# An antibody Fv against a Telluria group glutathione peroxidase

## The starting design

The target was a protein from the Telluria group listed as a glutathione peroxidase, and the sequence may cover only one domain of it.

Target: MNATTTPPPLPDRLSVDPKSPHHHLPVLQHDIGIKFNDKERLDVEEYCISEGWIKVAAGKSLDRKGRPMLIKLSGKVEAYYK

The starting binder was an antibody Fv of 223 residues, which the model could not place on the target with any confidence.

Starting design: VH: QVQLQQSGPELVRPGASVKMSCKASGYTFTDDPMHWVKQRPGQALEWIGMIYFDDGYTTLNQKFRGKATLNVDKSSNTAYMQLSSLTSEDSAVYYCARGDPGFDYWGQGTTLTVSS VL: DIQMTQSPASLSASVGETVTITCRASENIKYLMTWYQQKQGKSPQLLVYNADILEEGVPSRFSGSGSGTQFSLKINSLQPEDFGGYFCQHLYDNIWTFGGGTKLEVK

Computed backbone of the complex, before any changes:
Amino acid sequence: MNATTTPPPLPDRLSVDPKSPHHHLPVLQHDIGIKFNDKERLDVEEYCISEGWIKVAAGKSLDRKGRPMLIKLSGKVEAYYK
Amino acid sequence: QVQLQQSGPELVRPGASVKMSCKASGYTFTDDPMHWVKQRPGQALEWIGMIYFDDGYTTLNQKFRGKATLNVDKSSNTAYMQLSSLTSEDSAVYYCARGDPGFDYWGQGTTLTVSS
Amino acid sequence: DIQMTQSPASLSASVGETVTITCRASENIKYLMTWYQQKQGKSPQLLVYNADILEEGVPSRFSGSGSGTQFSLKINSLQPEDFGGYFCQHLYDNIWTFGGGTKLEVK
Repeated sequence: MNATTTPPPLPDRLSVDPKSPHHHLPVLQHDIGIKFNDKERLDVEEYCISEGWIKVAAGKSLDRKGRPMLIKLSGKVEAYYK
Repeated sequence: QVQLQQSGPELVRPGASVKMSCKASGYTFTDDPMHWVKQRPGQALEWIGMIYFDDGYTTLNQKFRGKATLNVDKSSNTAYMQLSSLTSEDSAVYYCARGDPGFDYWGQGTTLTVSS
Repeated sequence: DIQMTQSPASLSASVGETVTITCRASENIKYLMTWYQQKQGKSPQLLVYNADILEEGVPSRFSGSGSGTQFSLKINSLQPEDFGGYFCQHLYDNIWTFGGGTKLEVK
């Protein structure tokens, strides 16, 4: 039993976008669950626990680089390893 | 405190063009675009389009292609909209807006009157 | 394009009553519905986003609900300051269409 067998601590802020400074592959290679306002969400692109928000895609809307346009939802955020 | 300050009312003749402005203050511009919205008296809001401050990339509602042109001046934090070939149907209040989520910041509106 | 049908177009009510305004989308827009209030002669103000999340500072007598194609804004116990215009808007694709609006007038 040592630290190499457990996943890293979940950060306060995490993004699935490889170009984000909040992208952390050692964390993202694990299955991560997100609850927003006490309900499970499967569509989270980025979260921040201390600021209390998640970012999700705005349907089929795209930004100027052809990536999903994101909207910020403010509320209670919990992250956990599954 | 975020503020969007729009240029004053315009009275113009049919066939002319007009350029109105929306100056943003109280925050550093980010990836959030500036949106433009039309409202004729007593009628619904219409989304015109959006423009990004950093590179000027624009998405327009098809209804306004050829009518509206969006521009920005990043150094003054100001967005511009030009309306061309004006008709009485263009008489409306025009808002700039921004936000994530939804439009939580709105300008006070610019009233355009096209007198035939 | 996704069509937004907002109803009723006009509604009369008294202070203290509860009213409901609806929007129907022509396609499934999931939860990507936004509600605005517009008082006479003023800019719109954001009330609700993502169908049921209340904007900071909006009174709790306002609530949003719905998903898919059917959405509602409910105002419990109307106050004098609640009379005015209400608009829905979807954020599902790059054409962010507004509903036709509802004018809420004092009876």

All structures and binding outcomes here were computed, and none was measured. Residues are numbered sequentially along each chain, not by an antibody scheme. Each mutant was made from the working design, the best so far, and compared with it. Edits came in threes, so the role of any single edit is an inference.

## The VL loops and CDR-H3

The mutant VL L32E/Y49K/L91E ranked worse than the start. It put charges in place of two CDR leucines and a framework tyrosine. Neither design had a dependable pose, so no contacts could explain the difference.

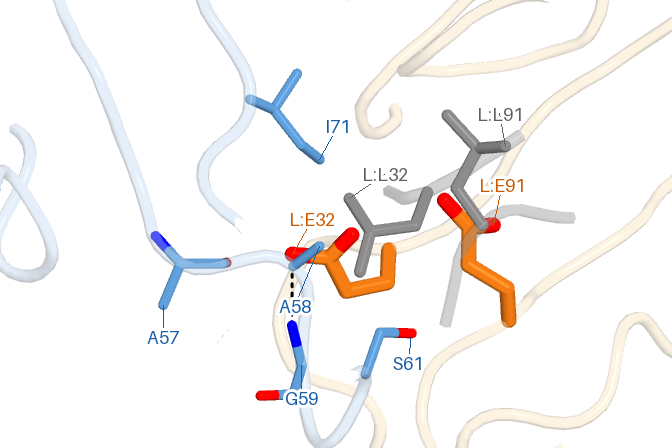
VL L32E/L91E near target A57, A58, G59, S61 and I71, with old side chains in gray, new ones in orange and target residues in blue. Throughout, dashed lines are the polar contacts of just the one model drawn; the text counts only contacts that most of the models share.

VL L32M/L91Y/Y92R was a poorer predicted binder. Methionine kept CDR-L1 position 32 nonpolar, while CDR-L3 took a ring at 91 and a positive charge at 92. The placement of the Fv remained uncertain.

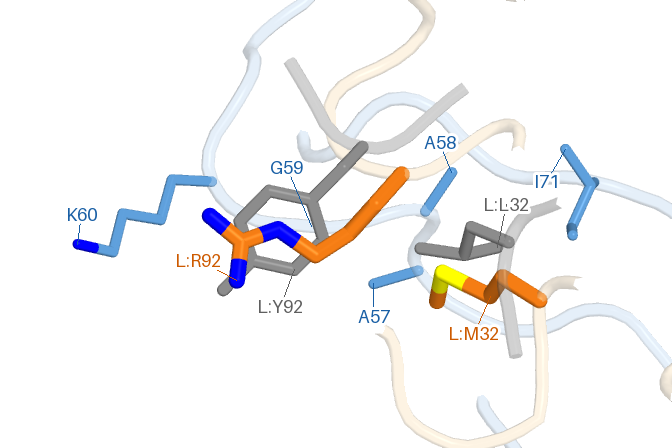
VL L32M/Y92R with target A57, A58, G59, K60 and I71.

VH P101G with VL N94L/W96G was less likely to bind, by the model. Glycine removes side-chain surface and loosens a loop, which may have hurt both CDR3s, but there was still no reliable complex to check this against.

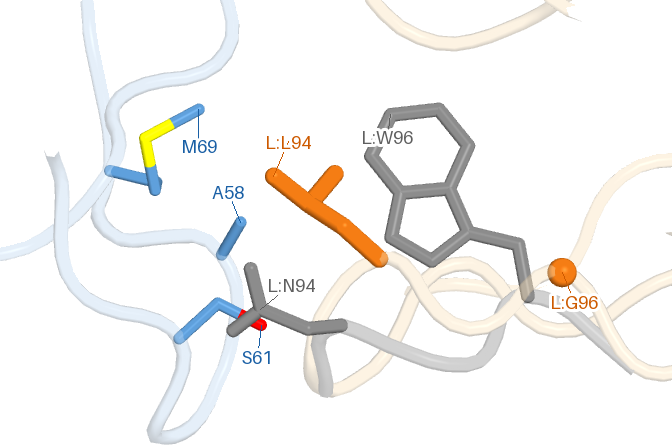
VL N94L/W96G near target A58, S61 and M69, with the old binder laid onto the new pose.

VH P101V with VL L32D/D93L ranked better and became the working design. The Fv now had a defined position. VH V101, in CDR-H3, lay against target I71, a natural pairing of branched hydrocarbon side chains. VL D32 touched target A58 and hydrogen-bonded to the backbone of G59, which a leucine side chain cannot do. VL L93 rested on target K60 and used its own backbone to bond to S61. The Fv thus seemed to have found a nonpolar patch and the polar groups of the loop beside it.

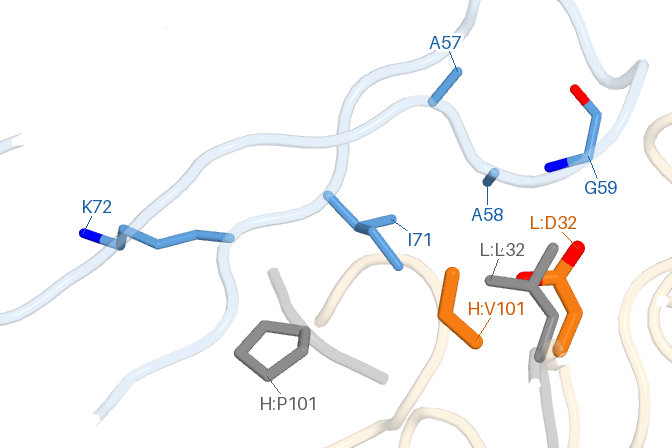
VL L32D and VH P101V with target A57, A58, G59, I71 and K72.

## Around target R64 and L73

VH Y57I with VL Y49L/L93Y was predicted to weaken binding. In the working design, VH Y57 lay against target R64, while VL Y49 covered target L73 and hydrogen-bonded to the backbone of S74. Aliphatic replacements offer neither a flat ring nor a hydroxyl, and tyrosine at VL 93 added bulk beside target K60. The pose became unreliable, leaving the cause open.

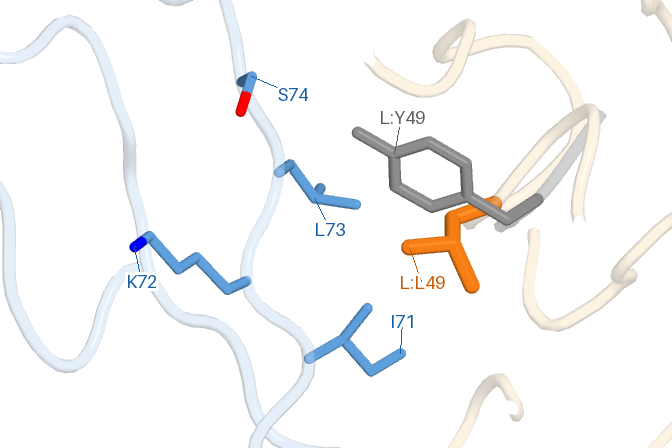
VL Y49L with target I71, K72, L73 and S74.

VH D55N/Y57I with VL D32N ranked far worse. VH D55 had formed a salt bridge with target R64, so this mutant took both a charge and a ring from that arginine's surroundings. Asparagine at VL 32 kept the size of aspartate but would be a weaker acceptor for the target's G59 backbone. These losses are plausible reasons, though the mutant gave no trustworthy pose.

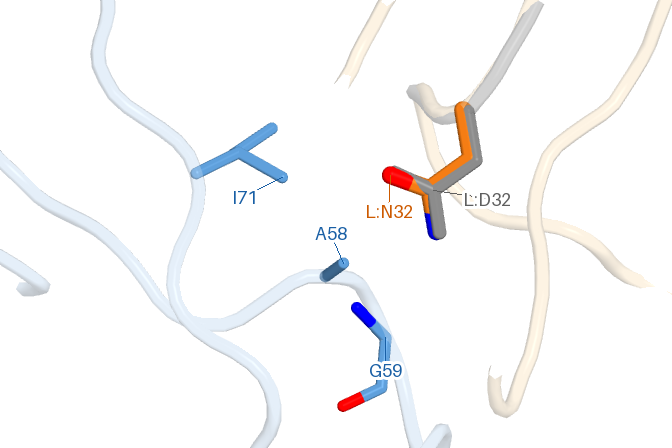
VL D32N near target A58, G59 and I71, with the mutant laid onto the earlier design's pose.

VH F53P/G102I with VL I53F was a better predicted binder and was carried forward. In CDR-L2, isoleucine had only grazed target F36, N37 and S74, whereas the larger phenylalanine settled against F36 and L73. Neither VH position made steady contact before or after, although both edits could have restricted their loops. Elsewhere, VH V101 gained target A58 and M69 and VL Y49 gained I71, while VH D100 left I71 and VL L93 left K60. Fuller coverage of the nonpolar strand residues is a reasonable reading of the gain.

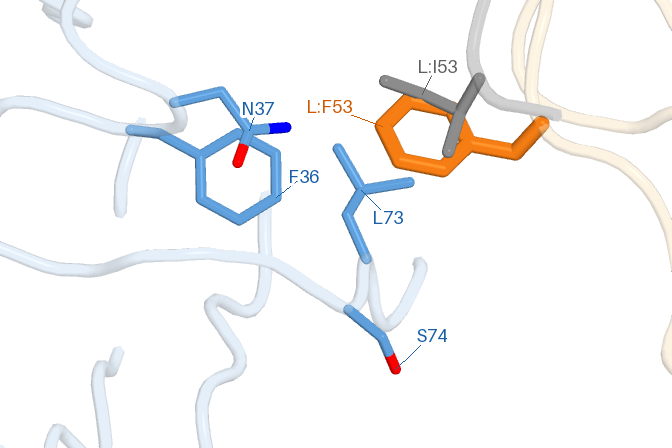
VL I53F with target F36, N37, L73 and S74.

## CDR-L1 and its neighbors

VL K30N/D52E/E55F was predicted to strengthen binding greatly, and it became the working design. VL K30 had made no lasting contact, but N30 hydrogen-bonded to target D43. Lysine might seem the obvious partner for an aspartate, yet the short amide was perhaps better positioned. VL 52 and 55 had no steady target contact in either form, so any contribution from them was probably indirect. VL Y31 also came against target R41, VL Y92 met K60, and VL L93 gained a backbone-to-backbone hydrogen bond with G59.

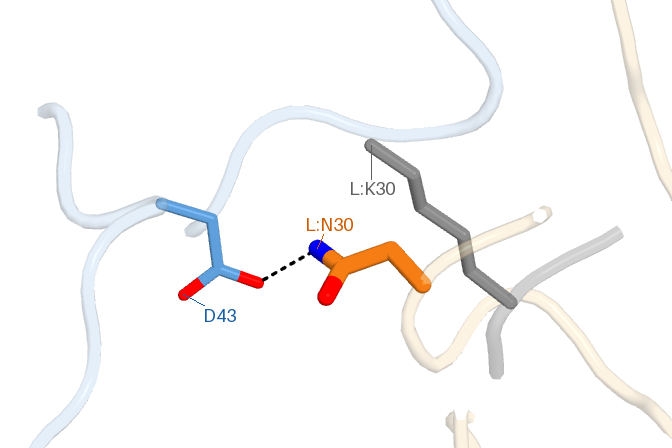
VL K30N with target D43.

VL N30K/D32P/L93D was computed to be strongly unfavorable. VL K30 lost the bond to target D43. VL P32 still touched target A58 but could not bond to G59, and VL D93 kept none of the leucine's contacts with target G59, K60 and S61. The Fv shifted, giving up the VH D54 salt bridge to target R64. New salt bridges from VH D31 and D32 to target R13 and K72, respectively, apparently did not compensate.

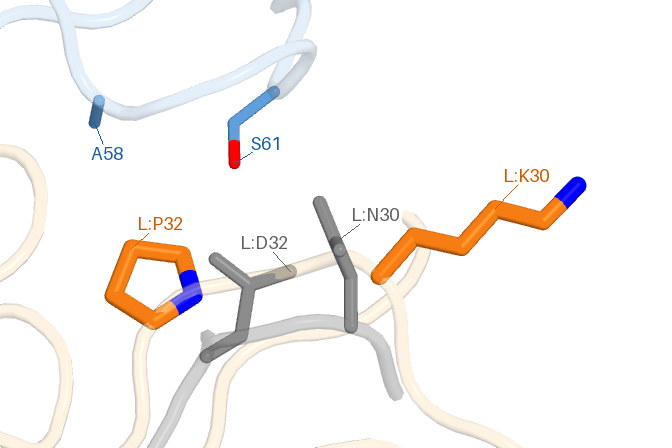
VL N30K/D32P near target A58 and S61, with the old binder laid onto the new pose.

VH D55S with VL Y31H/L91Y was much less likely to bind, by the model. VH S55 no longer engaged target R64, and VL H31 no longer engaged R41. VL L91 had fitted against target A58 and S61, whereas the bulkier tyrosine met S61 and M69. The pose shifted again, costing the contacts of VH Y52 and D54 with target R64 and of VL N30 with D43. VH D31 gained a salt bridge to target R13 but also sat near the like charge of E51.

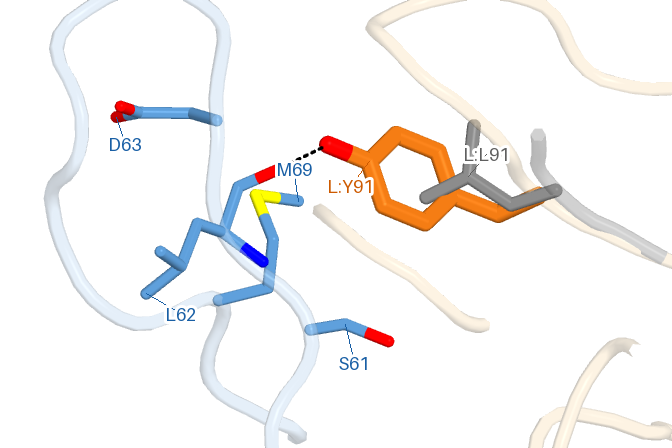
VL L91Y near target S61, L62, D63 and M69, with the old binder laid onto the new pose.

## The target strands and the loop from A58 to R64

VL Y49R/F53L/L91A ranked far worse. VL Y49 had covered target I71 and L73, F53 had covered F36 and L73, and L91 had lain beside A58 and S61. The edits put a charge at this largely nonpolar face and shrank two hydrophobic side chains. That probably undermined the fit, but the model could no longer settle on a pose.

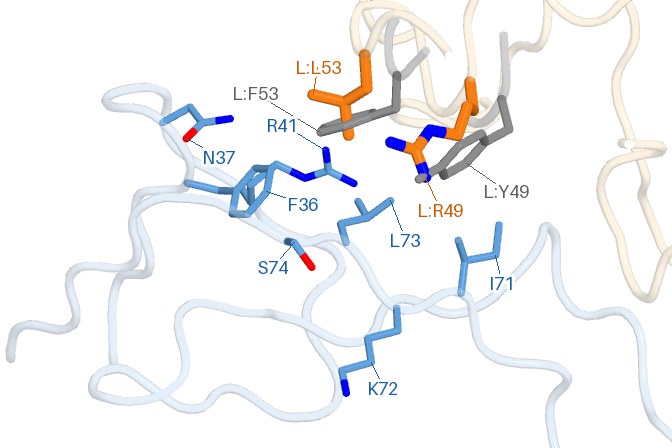
VL Y49R/F53L with target F36, N37, R41, I71, K72, L73 and S74.

VH P33M/Y57H with VL L93K left predicted binding about the same, and the working design stayed. VH M33 reached target M69, where proline had made no steady contact, and VH H57 lay against target R64 as tyrosine had. VL K93 stopped touching target K60 but kept the backbone bonds to G59 and S61, suggesting that those bonds do not require leucine. The VH D54 salt bridge and the close fit of VH D55 against target R64 were lost, so gains and losses may have cancelled.

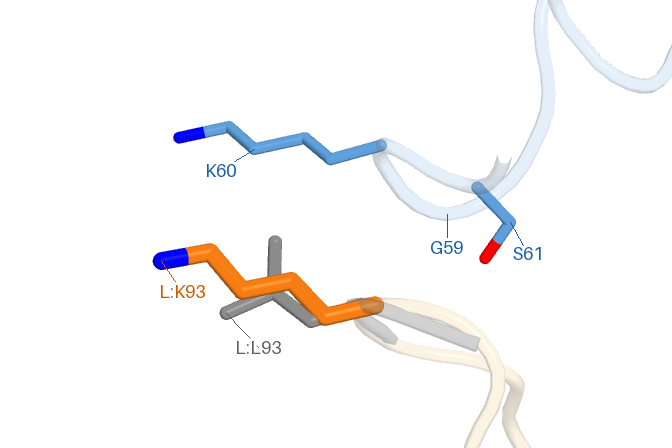
VL L93K with target G59, K60 and S61.

VH Y52F/V101L with VL L91K was a much poorer predicted binder. The edits removed a hydroxyl from a ring beside target R64, lengthened the valine that fitted among target A58, M69 and I71, and put a charge next to target A58 and S61. The lysine looks the harshest change chemically, but without a reliable pose it could not be separated from the subtler two.

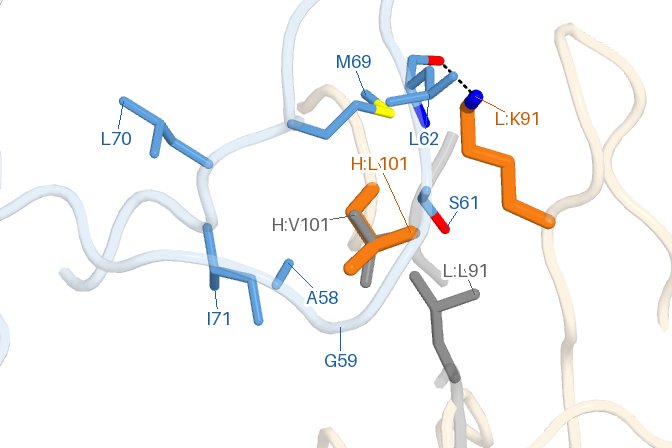
VH V101L and VL L91K with target A58, G59, S61, L62, M69, L70 and I71.

VH D54H with VL N50E/F53Y was predicted to weaken binding sharply. Histidine removed an acidic partner of target R64. VL N50 had hydrogen-bonded to target R41 while touching I71 and L73, so glutamate, though able to pair with arginine, would bring a charge to nonpolar surface. Tyrosine at VL 53 likewise added a polar group near target F36 and L73. The mutant's placement was too uncertain to test these ideas.

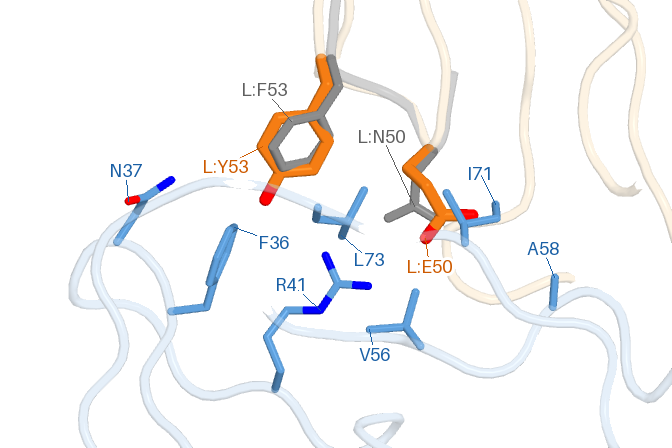
VL N50E/F53Y near target F36, N37, R41, V56, A58, I71 and L73, with the mutant laid onto the earlier design's pose.

VH V101P with VL D32L/F53I, which restored three starting residues, ranked worse. Each kept only part of the working design's contacts. VH P101 held target I71 but lost A58 and M69, VL L32 held A58 but lost the G59 bond, and VL I53 held F36 but lost L73. VL N30, Y31 and Y49 also came away from target D43, R41 and I71, respectively, which suggests that the loosening spread beyond the edited positions.

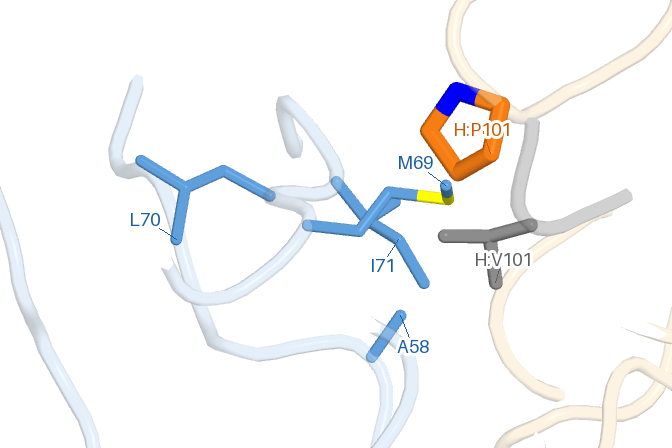
VH V101P with target A58, M69, L70 and I71.

## Around target G59 and M69

VL N30K/D32L/W96Y was computed to be highly unfavorable. As before, lysine at VL 30 missed target D43, and leucine at VL 32 touched A58 without bonding to G59. VL W96 had rested on target M69, which the smaller tyrosine only brushed. VL Y31 and N50 also lost their contacts with target R41, and VL Y49 left L73. The polar bonds of CDR-L1 may therefore help seat CDR-L2 as well.

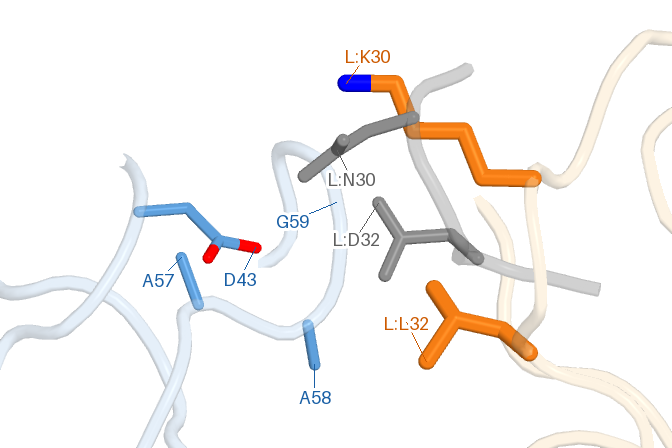
VL N30K/D32L with target D43, A57, A58 and G59.

VH M50F/Y52Q with VL Y49W was far less likely to bind, by the model. VH M50 had no steady target contact, so a ring there may have crowded its own neighbors. VH Q52 removed an aromatic face from target R64, and VL W49 may have been too large for the tyrosine's place over target I71 and L73. No dependable pose remained to distinguish these possibilities.

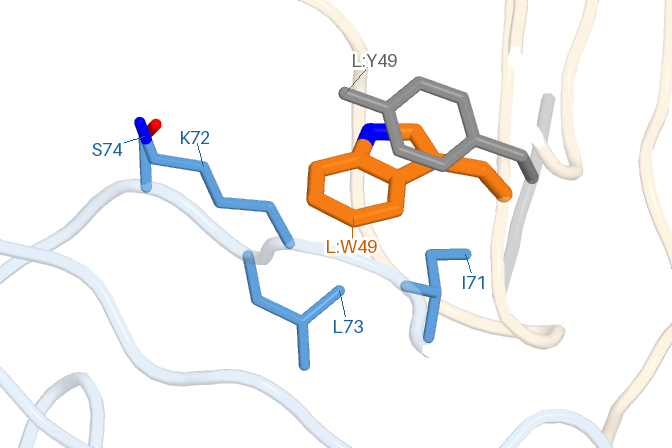
VL Y49W with target I71, K72, L73 and S74.

VH D100K with VL L93V/W96F ranked far worse. VH 100 was marginal in both forms, with aspartate skimming target M69 and L70 and lysine only M69, so contacts say little about the charge reversal. VL V93 kept the backbone bond to target S61 but lost G59 and K60, perhaps because branching close to the backbone altered the loop. VL F96 lost steady contact with target M69, again suggesting that a single ring falls short.

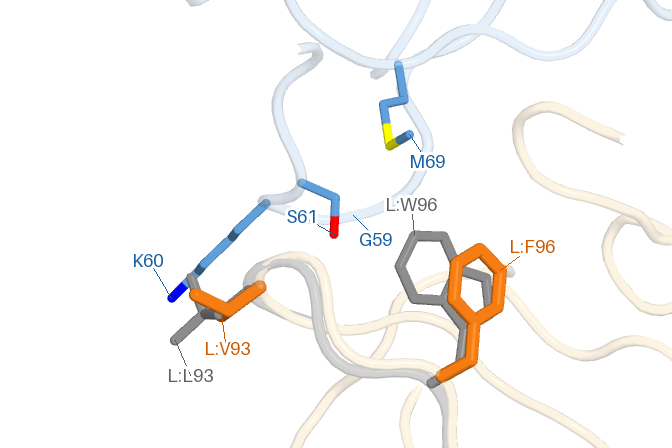
VL L93V/W96F with target G59, K60, S61 and M69.

## The final design

The best design overall was the one completed by VL K30N/D52E/E55F. Relative to the start, it carried VH F53P/P101V/G102I and VL K30N/L32D/D52E/I53F/E55F/D93L. It was a far better predicted binder, with a confidently modelled interface.

Final design: VH: QVQLQQSGPELVRPGASVKMSCKASGYTFTDDPMHWVKQRPGQALEWIGMIYPDDGYTTLNQKFRGKATLNVDKSSNTAYMQLSSLTSEDSAVYYCARGDVIFDYWGQGTTLTVSS VL: DIQMTQSPASLSASVGETVTITCRASENINYDMTWYQQKQGKSPQLLVYNAEFLFEGVPSRFSGSGSGTQFSLKINSLQPEDFGGYFCQHLYLNIWTFGGGTKLEVK

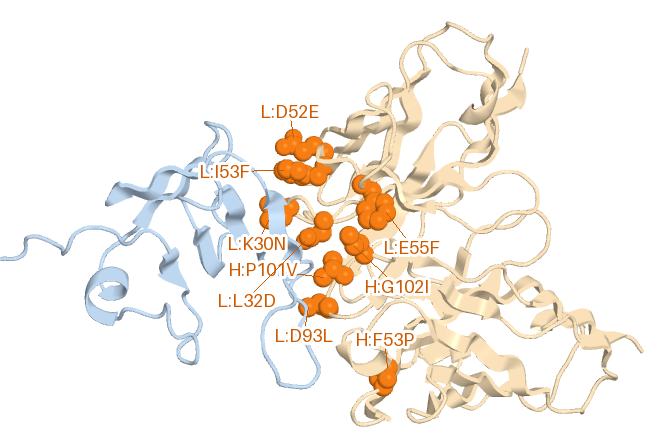
The whole final complex, with the target in pale blue, the binder in pale orange and the side chains that differ from the start as orange spheres.

## What the target wants

The predictions favored well-fitted nonpolar cover for target F36, A58, M69, I71 and L73. This came from valine at VH 101, leucine at VL 91 and aromatics at VL Y49, F53 and W96. Every mutant replacing VL Y49, L91 or W96 ranked worse, though always alongside other edits.

Around that patch, they favored short polar side chains: VL D32 for the target's G59 backbone, VL N30 for D43, and VL N50, supported by Y31, for R41. CDR-L3 followed target G59 to L62, with hydrogen bonds from VL L93 and N94 and with VL Y92 against K60. At VL 93, leucine served and lysine appeared tolerable, whereas aspartate, valine and tyrosine occurred only in poorer predicted binders. Target R64 was best met by acids and rings together, at VH D54, D55, Y52 and Y57, with histidine a possible substitute at VH 57.

The predictions argued against charges at VL 49 and 91, smaller residues at VL 53 and 96, lysine at VL 30, loss of aspartate at VL 32, and removal of the acidic side chains facing target R64. These preferences all came from combined edits and would need single substitutions to separate them.